# Shaping an antibody interface against mouse Mediator subunit 31

The target is mouse Mediator of RNA polymerase II transcription subunit 31: AAAVAMETDDAGNRLRFQLELEFVQCLANPNYLNFLAQRGYFKDKAFVNYLKYLLYWKEPEYAKYLKYPQCLHMLELLQYEHFRKELVNAQCAKFIDEQQILHWQHYSRKRVRLQQALAEQQQQNNTAGK

The starting binder is an antibody Fv, numbered sequentially along each chain: VH: QVQLQESGPGLVKPSETLSLTCTVSGFSDDFYKWHWVRQAPGKGLEWLGVIRYDGSTTYNTPFTSRLTISVDTSKNQFSLKLSSVTAADTAVYYCARSYHSGITHWGQGTLVTVSS VL: EIVLTQSPDFQSVTPKEKVTITCRASQSDSAYFHWYQQKPDQSPKLLIKHTDILASGIPSRFSGSGSGTDFTLTINSLEAEDAATYYCQQGKGSIFTFGQGTKLEIK

Predicted starting complex, target first:
Amino acid sequence: AAAVAMETDDAGNRLRFQLELEFVQCLANPNYLNFLAQRGYFKDKAFVNYLKYLLYWKEPEYAKYLKYPQCLHMLELLQYEHFRKELVNAQCAKFIDEQQILHWQHYSRKRVRLQQALAEQQQQNNTAGK
Amino acid sequence: QVQLQESGPGLVKPSETLSLTCTVSGFSDDFYKWHWVRQAPGKGLEWLGVIRYDGSTTYNTPFTSRLTISVDTSKNQFSLKLSSVTAADTAVYYCARSYHSGITHWGQGTLVTVSS
Amino acid sequence: EIVLTQSPDFQSVTPKEKVTITCRASQSDSAYFHWYQQKPDQSPKLLIKHTDILASGIPSRFSGSGSGTDFTLTINSLEAEDAATYYCQQGKGSIFTFGQGTKLEIK
């Protein structure tokens, strides 16, 4: 009983890690994204907050486990309400699946990296009014 | 439940290197991160830096020139070296483990006094 | 640069009363925001994770909330053992920042 109690805390963390690893990679599948959109998941505030929570998979110590790292690009796009709304349209999912929307990947990743770099940068830019 | 314990000299002379080791109950899962945090007497918590299982680090900006954090997974230890110390480095030093973005467990803390 | 500013710095409170501590983040993501409790001569411990989720073993009188850049820790009926210093923290991009602390005393 005591050994199980100690393993339950770390075992619970391992199970959560594995379940989230599997889920975050499912976001690479445009048909799954369309399914989620059509079922109303992206209108649920709690689910959108959970997508924000999952952004930690972008950190190198977590990203190394991804078999489908393109899921990170989809997760970044899912942070934008416009993208979530477009996913209801099955043509959007088909376009993503067929063409690997390079424009969205490049633009969205570049914008996010720039915003993160500005937030993290030592503040030699941090003068009055900035 | 993970356990962390700091060890090292409690007194360090100015201009010398403060060296501490954290012994952990295990590195069984490599998705945890390992931190050093300090607290000067009567003051708040100050984050120093983090090391990952693979040895990669991120340091708080004021410490980047003086701080080295290392890990030895075979000994279940990670370590801190802070060079060129002054009286301002007198503090209780904690080692800690994080998951996602928050600290899940803290060591007991060890007081290091910088004094001649 | 991320700065966390807590308010108040100090508060003296009667047992059984409601206590509110605030933390304002210069930039914020509620998924990366946490609260810690540090009793005198003890290590800090995780109190609330991800803005509003109680850590394991934390009494239900504690709660957290947040909106935009403003985050709140609430103790709904203060107990004597809650006398401690409370810290907010944000950990994004593997960079951790702590607020300056709020010390609670019992009258």

The site is mostly helical. One stretch of the target supplies Asp10, Asn13, Arg14, Arg16 and Phe17, and another sets Tyr53, Tyr56, Tyr62 and Tyr65 around the acidic Glu59 and Glu61. All structures and binding outcomes here are computed, not measured. Each design is compared with the parent sequence, the best so far, and its mutations carry forward only if it improves on that sequence.

## The CDR1 loops and their neighbors

The first design puts isoleucine in place of light-chain Ser30, which has no lasting contact with the target. With this mutation, predicted affinity falls. Isoleucine finds no partner either, and the binder shifts, costing heavy-chain His100 its hydrogen bonds to target Tyr53 and Tyr62. The local contacts don't explain the shift.

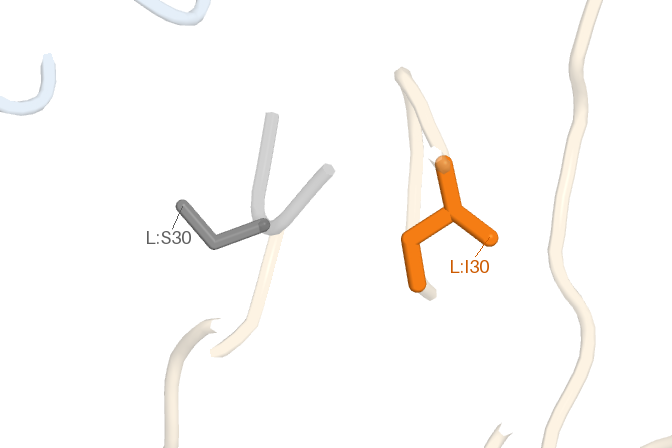
Isoleucine (orange) in place of light-chain Ser30 (gray), with no target residue (blue in other close-ups) near enough to draw. These views use one predicted model apiece and draw its polar contacts as dashes; a bond that most other predictions lack is treated as absent in the text.

Next comes leucine in place of heavy-chain Asp30, which forms a salt bridge with target Lys64 and a hydrogen bond with Tyr65. Computed binding is weaker. The model finds no reliable arrangement for the complex, perhaps because leucine can make neither polar interaction.

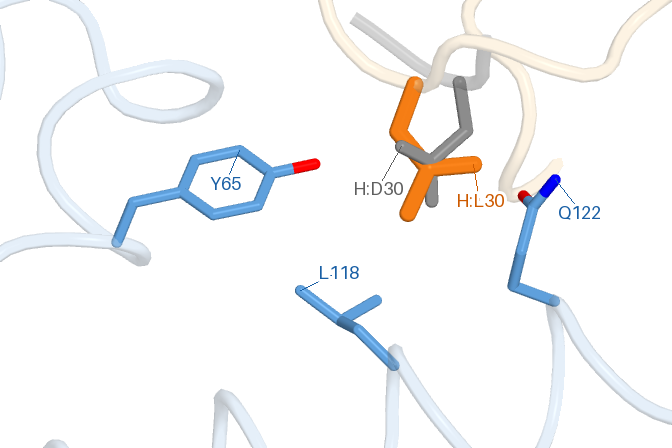
Leucine in place of heavy-chain Asp30, with target Tyr65, Leu118 and Gln122.

One design combines arginine in place of heavy-chain Lys33, phenylalanine in place of heavy-chain Tyr99 and serine in place of light-chain Tyr32. The old residues respectively pair with target Glu59 and Glu61, rest against Arg16 and Phe17, and hydrogen-bond to the Tyr56 backbone. If all three mutations are made, the binder is expected to bind far worse. No trustworthy pose emerges, and no single mutation can take the blame.

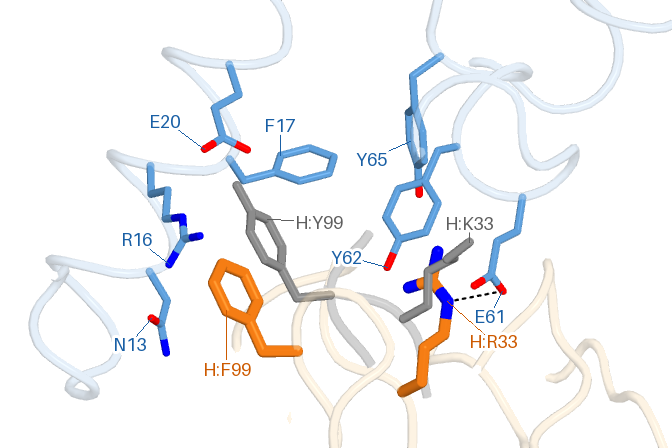
Phenylalanine and arginine in place of heavy-chain Tyr99 and Lys33, with target residues including Arg16, Phe17 and Glu61.

Heavy-chain Phe31 nestles against target Arg14, Phe17 and Tyr62, with a backbone hydrogen bond to the last. With valine in its place, predicted affinity falls sharply. The pose becomes uncertain, suggesting that this parent sequence relies on the ring's broad surface to seat itself.

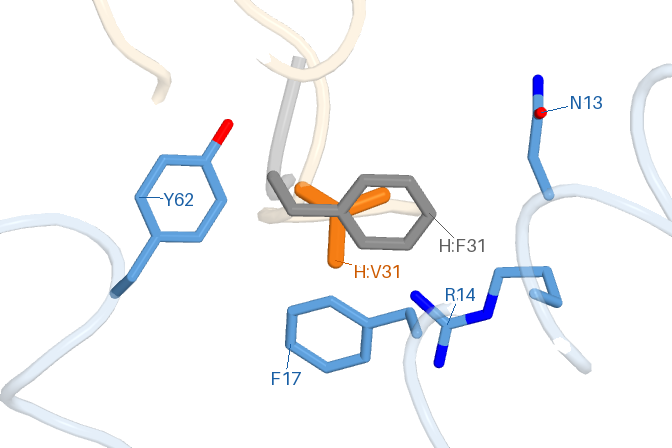
Valine in place of heavy-chain Phe31, with target Asn13, Arg14, Phe17 and Tyr62.

Arginine in place of heavy-chain Lys33, the partner of target Glu59 and Glu61, now comes with phenylalanine in place of heavy-chain His105, which grazes target Asp9, and tryptophan in place of the unengaged light-chain Gln27. The computed result is weaker binding. Arginine keeps both salt bridges and phenylalanine meets target Met6 and Asp9, but the pose moves and heavy-chain Arg52 loses its salt bridge to target Glu61. The new packing may not repay that disturbance.

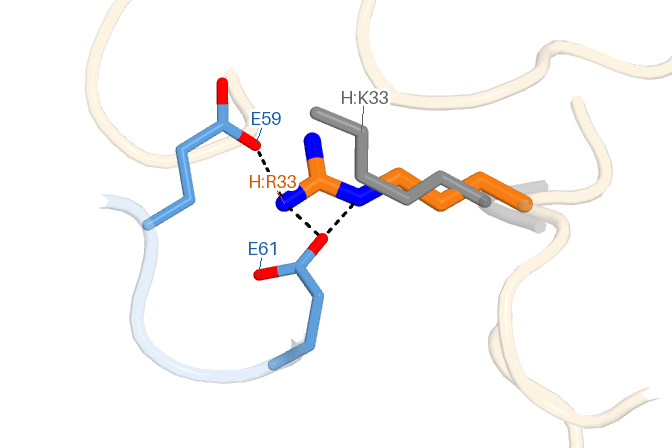
Arginine in place of heavy-chain Lys33, with target Glu59 and Glu61.

A light-chain design has alanine in place of Asp29, methionine in place of Lys49 and arginine in place of Lys92. The first old residue brushes target Lys52, the second sits near the like-charged target Arg16, and the third has no regular partner. If these mutations are made, modeled binding is probably worse. Methionine removes the charge conflict and touches target Met6, but the binder shifts and heavy-chain Lys33 loses its salt bridge to target Glu59, which may outweigh the relief.

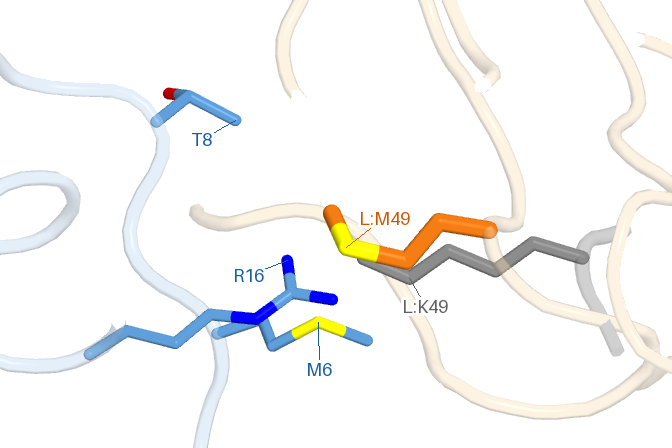
Methionine in place of light-chain Lys49, with target Met6, Thr8 and Arg16.

## Around heavy-chain CDR3

The next design changes the heavy chain: glutamate in place of Asp29, proline in place of His100 and arginine in place of Ser101. The aspartate pairs with target Arg14, while the serine holds nothing. The histidine lies against target Tyr53 and Tyr56 and hydrogen-bonds with Tyr53 and Tyr62.

With these mutations, predicted affinity rises, and the design becomes the parent sequence. In a shifted pose, glutamate keeps the salt bridge, proline contacts all three tyrosines, and arginine lies along target Tyr56 while pairing with Glu59. Proline suits aromatic faces and arginine complements an acidic patch, though this design cannot divide the credit.

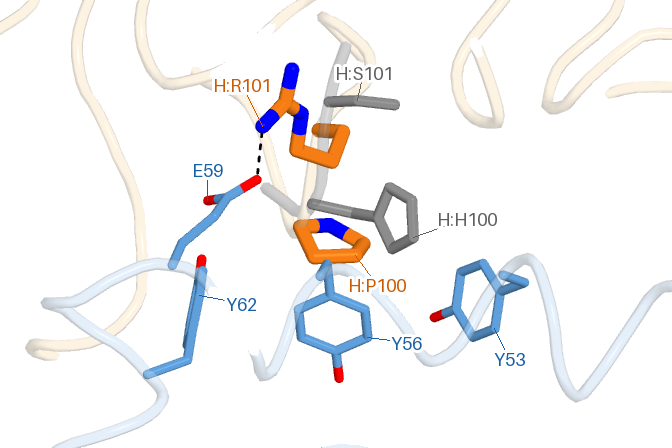
Proline and arginine in place of heavy-chain His100 and Ser101, with target Tyr53, Tyr56, Glu59 and Tyr62.

Heavy-chain Tyr99 now touches target Asn13 and Phe17, hydrogen-bonding to the latter's backbone. Computed binding for phenylalanine in its place is about the same. The pose adjusts and the ring meets target Asn13, Arg16, Phe17 and Tyr62, so the hydroxyl seems dispensable.

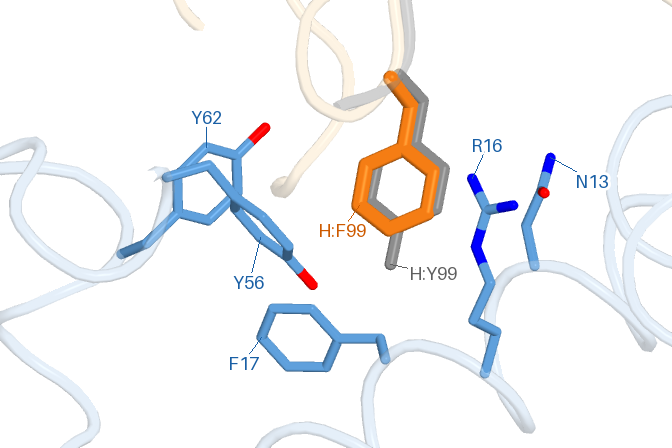
Phenylalanine in place of heavy-chain Tyr99, with target Asn13, Arg16, Phe17, Tyr56 and Tyr62.

That mutation is then joined by aspartate in place of heavy-chain Glu29, which pairs with target Arg14, and glycine in place of heavy-chain Arg101, which holds target Tyr56 and Glu59. If all three are made, the binder is predicted to bind worse. Aspartate keeps the salt bridge but sits near the like-charged target Asp10, and glycine loses arginine's contacts. Since phenylalanine alone is neutral, these two are the likelier causes.

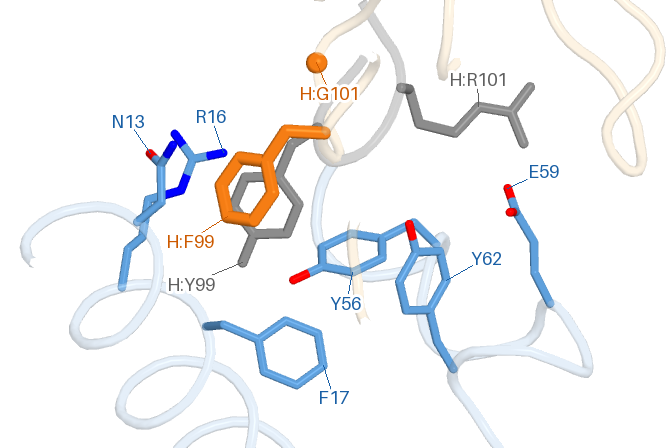
Phenylalanine and glycine in place of heavy-chain Tyr99 and Arg101, with target residues including Phe17, Tyr56 and Glu59.

Heavy-chain Gly102 makes no consistent contact with the target. With glutamate in its place, predicted affinity rises slightly, and the mutation joins the parent sequence. The side chain only just reaches target Arg16, so a loose attraction between opposite charges is plausible.

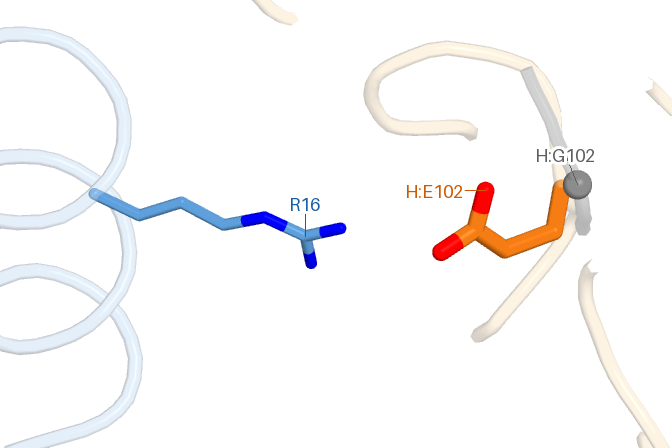
Glutamate in place of heavy-chain Gly102, with target Arg16.

Aspartate in place of heavy-chain Thr104 changes another unengaged residue. Computed binding is essentially unaltered. The acid lands near target Asp9, where repulsion may offset small gains elsewhere in the loop.

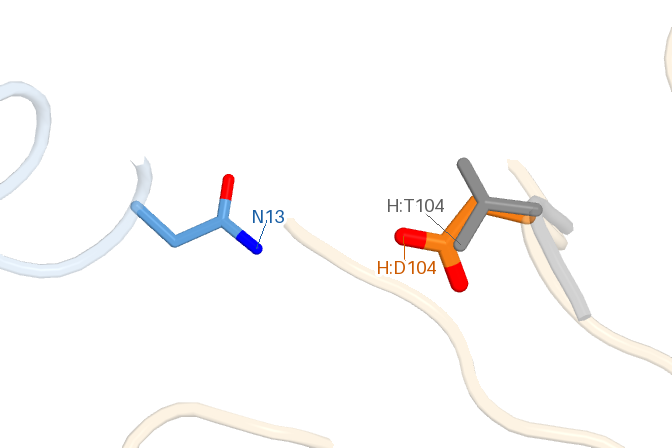
Aspartate in place of heavy-chain Thr104, with target Asn13.

## Heavy-chain CDR1 and both CDR3 loops

Another design has isoleucine in place of heavy-chain Asp30, arginine in place of light-chain Gly93 and lysine in place of light-chain Ser94. The aspartate hydrogen-bonds to target Tyr65, and the other two skim Glu59 and Glu61 respectively. If these mutations are made, binding is expected to worsen. Isoleucine touches target Tyr65 without the hydrogen bond, and neither new positive charge finds an acid. Alongside the leucine result, this suggests a polar preference at heavy-chain position 30.

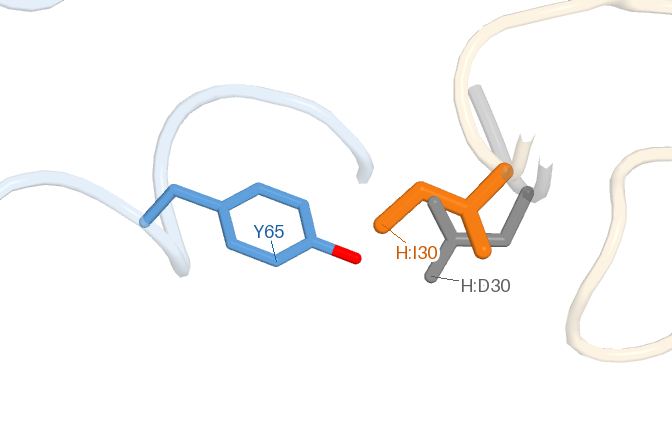
Isoleucine in place of heavy-chain Asp30, with target Tyr65.

Valine in place of heavy-chain Phe31 returns in the current parent sequence, where the ring contacts target Asn13, Arg14 and Phe17. With it, predicted affinity stays about where it was. Valine touches target Phe17 and Tyr62 and keeps the backbone hydrogen bond, while heavy-chain Asp30 and Glu102 gain salt bridges to target Lys64 and Arg16. The mutations adopted since the earlier valine design may make the interface less dependent on this ring.

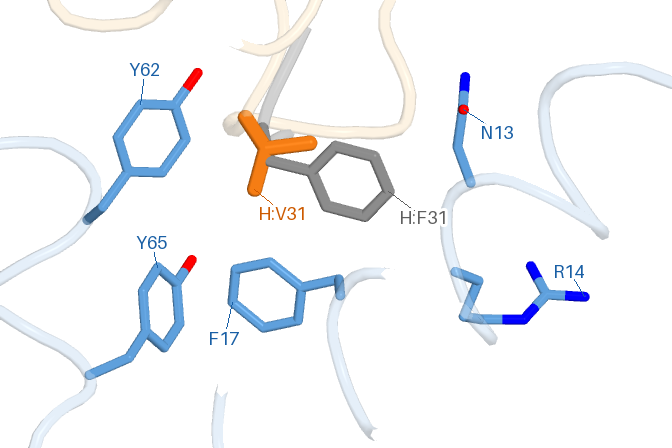
Valine in place of heavy-chain Phe31, with target Asn13, Arg14, Phe17, Tyr62 and Tyr65.

Histidine in place of heavy-chain Pro100 restores the original residue where proline meets target Tyr53, Tyr56 and Tyr62. The computation gives weaker binding. Histidine trades packing against target Tyr62 for a backbone hydrogen bond, heavy-chain Lys33 loses its salt bridge to target Glu59, and heavy-chain Arg101 leaves target Tyr56. This isolates a contribution from proline, which probably shapes the loop as well as fitting the tyrosines.

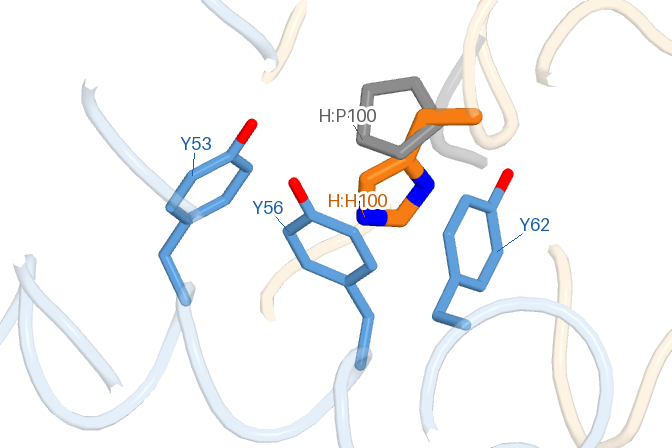
Histidine in place of heavy-chain Pro100, with target Tyr53, Tyr56 and Tyr62.

Heavy-chain Arg97 forms salt bridges with target Asp9 and Asp10. If lysine takes its place, the binder is predicted to bind about equally well. Lysine keeps the bridge to target Asp10, so a positive charge there may be enough.

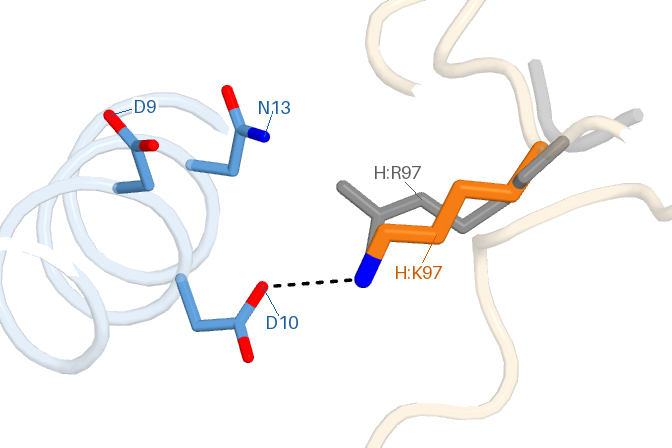
Lysine in place of heavy-chain Arg97, with target Asp9, Asp10 and Asn13.

Light-chain Gly93 lies at the edge of target Glu59. With arginine in its place and no other mutation, modeled affinity hardly moves. Arginine again forms no stable contact, suggesting that a nearby acid is no guarantee of a salt bridge.

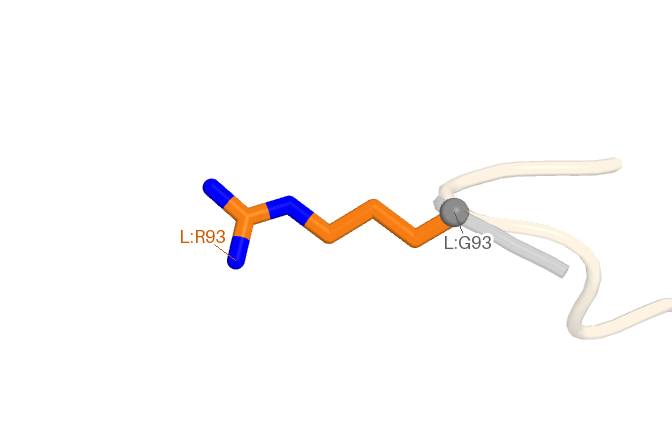
Arginine in place of light-chain Gly93, with no target residue near enough to draw.

## Light-chain CDR2

Light-chain His50 rests against target Tyr53. Computed binding for tyrosine in its place is tighter, and the mutation is kept. Tyrosine has the same partner, while heavy-chain Phe31 gains packing with target Tyr62. The larger ring may cover its neighbor better, though the contacts don't settle this.

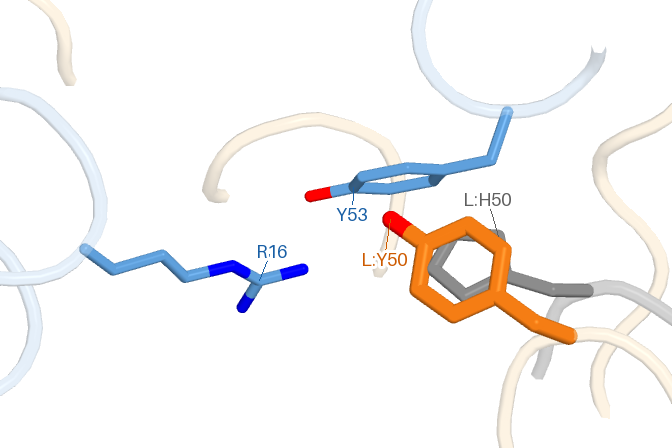
Tyrosine in place of light-chain His50, with target Arg16 and Tyr53.

## The whole interface

The best design carries heavy-chain Glu29, Pro100, Arg101 and Glu102 with light-chain Tyr50. Its interface is modeled with confidence, and it is predicted to bind far better than the starting antibody.

Its sequence is: VH: QVQLQESGPGLVKPSETLSLTCTVSGFSEDFYKWHWVRQAPGKGLEWLGVIRYDGSTTYNTPFTSRLTISVDTSKNQFSLKLSSVTAADTAVYYCARSYPREITHWGQGTLVTVSS VL: EIVLTQSPDFQSVTPKEKVTITCRASQSDSAYFHWYQQKPDQSPKLLIKYTDILASGIPSRFSGSGSGTDFTLTINSLEAEDAATYYCQQGKGSIFTFGQGTKLEIK

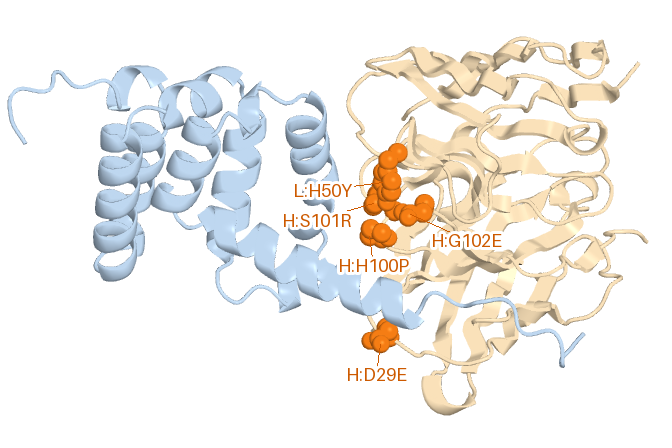
The final complex, with the target pale blue, the binder pale orange and the mutated side chains as orange spheres.

The predictions favor rings against the target's aromatic residues: proline at heavy-chain 100 among target Tyr53, Tyr56 and Tyr62, tyrosine at light-chain 50 against target Tyr53, and tyrosine or phenylalanine at heavy-chain 99 beside target Phe17. Phenylalanine is the safer choice at heavy-chain 31, since tolerance of valine depends on the surrounding sequence.

Around that center, they favor matched charges. Heavy-chain glutamates at 29 and 102 face target Arg14 and Arg16, positive side chains at heavy-chain 33, 52 and 101 meet target Glu59 and Glu61, and arginine or lysine at heavy-chain 97 meets target Asp10. They argue against aliphatic replacements for heavy-chain Asp30, isoleucine at light-chain 30 and histidine at heavy-chain 100, and show no benefit from added charges that reach no opposite charge.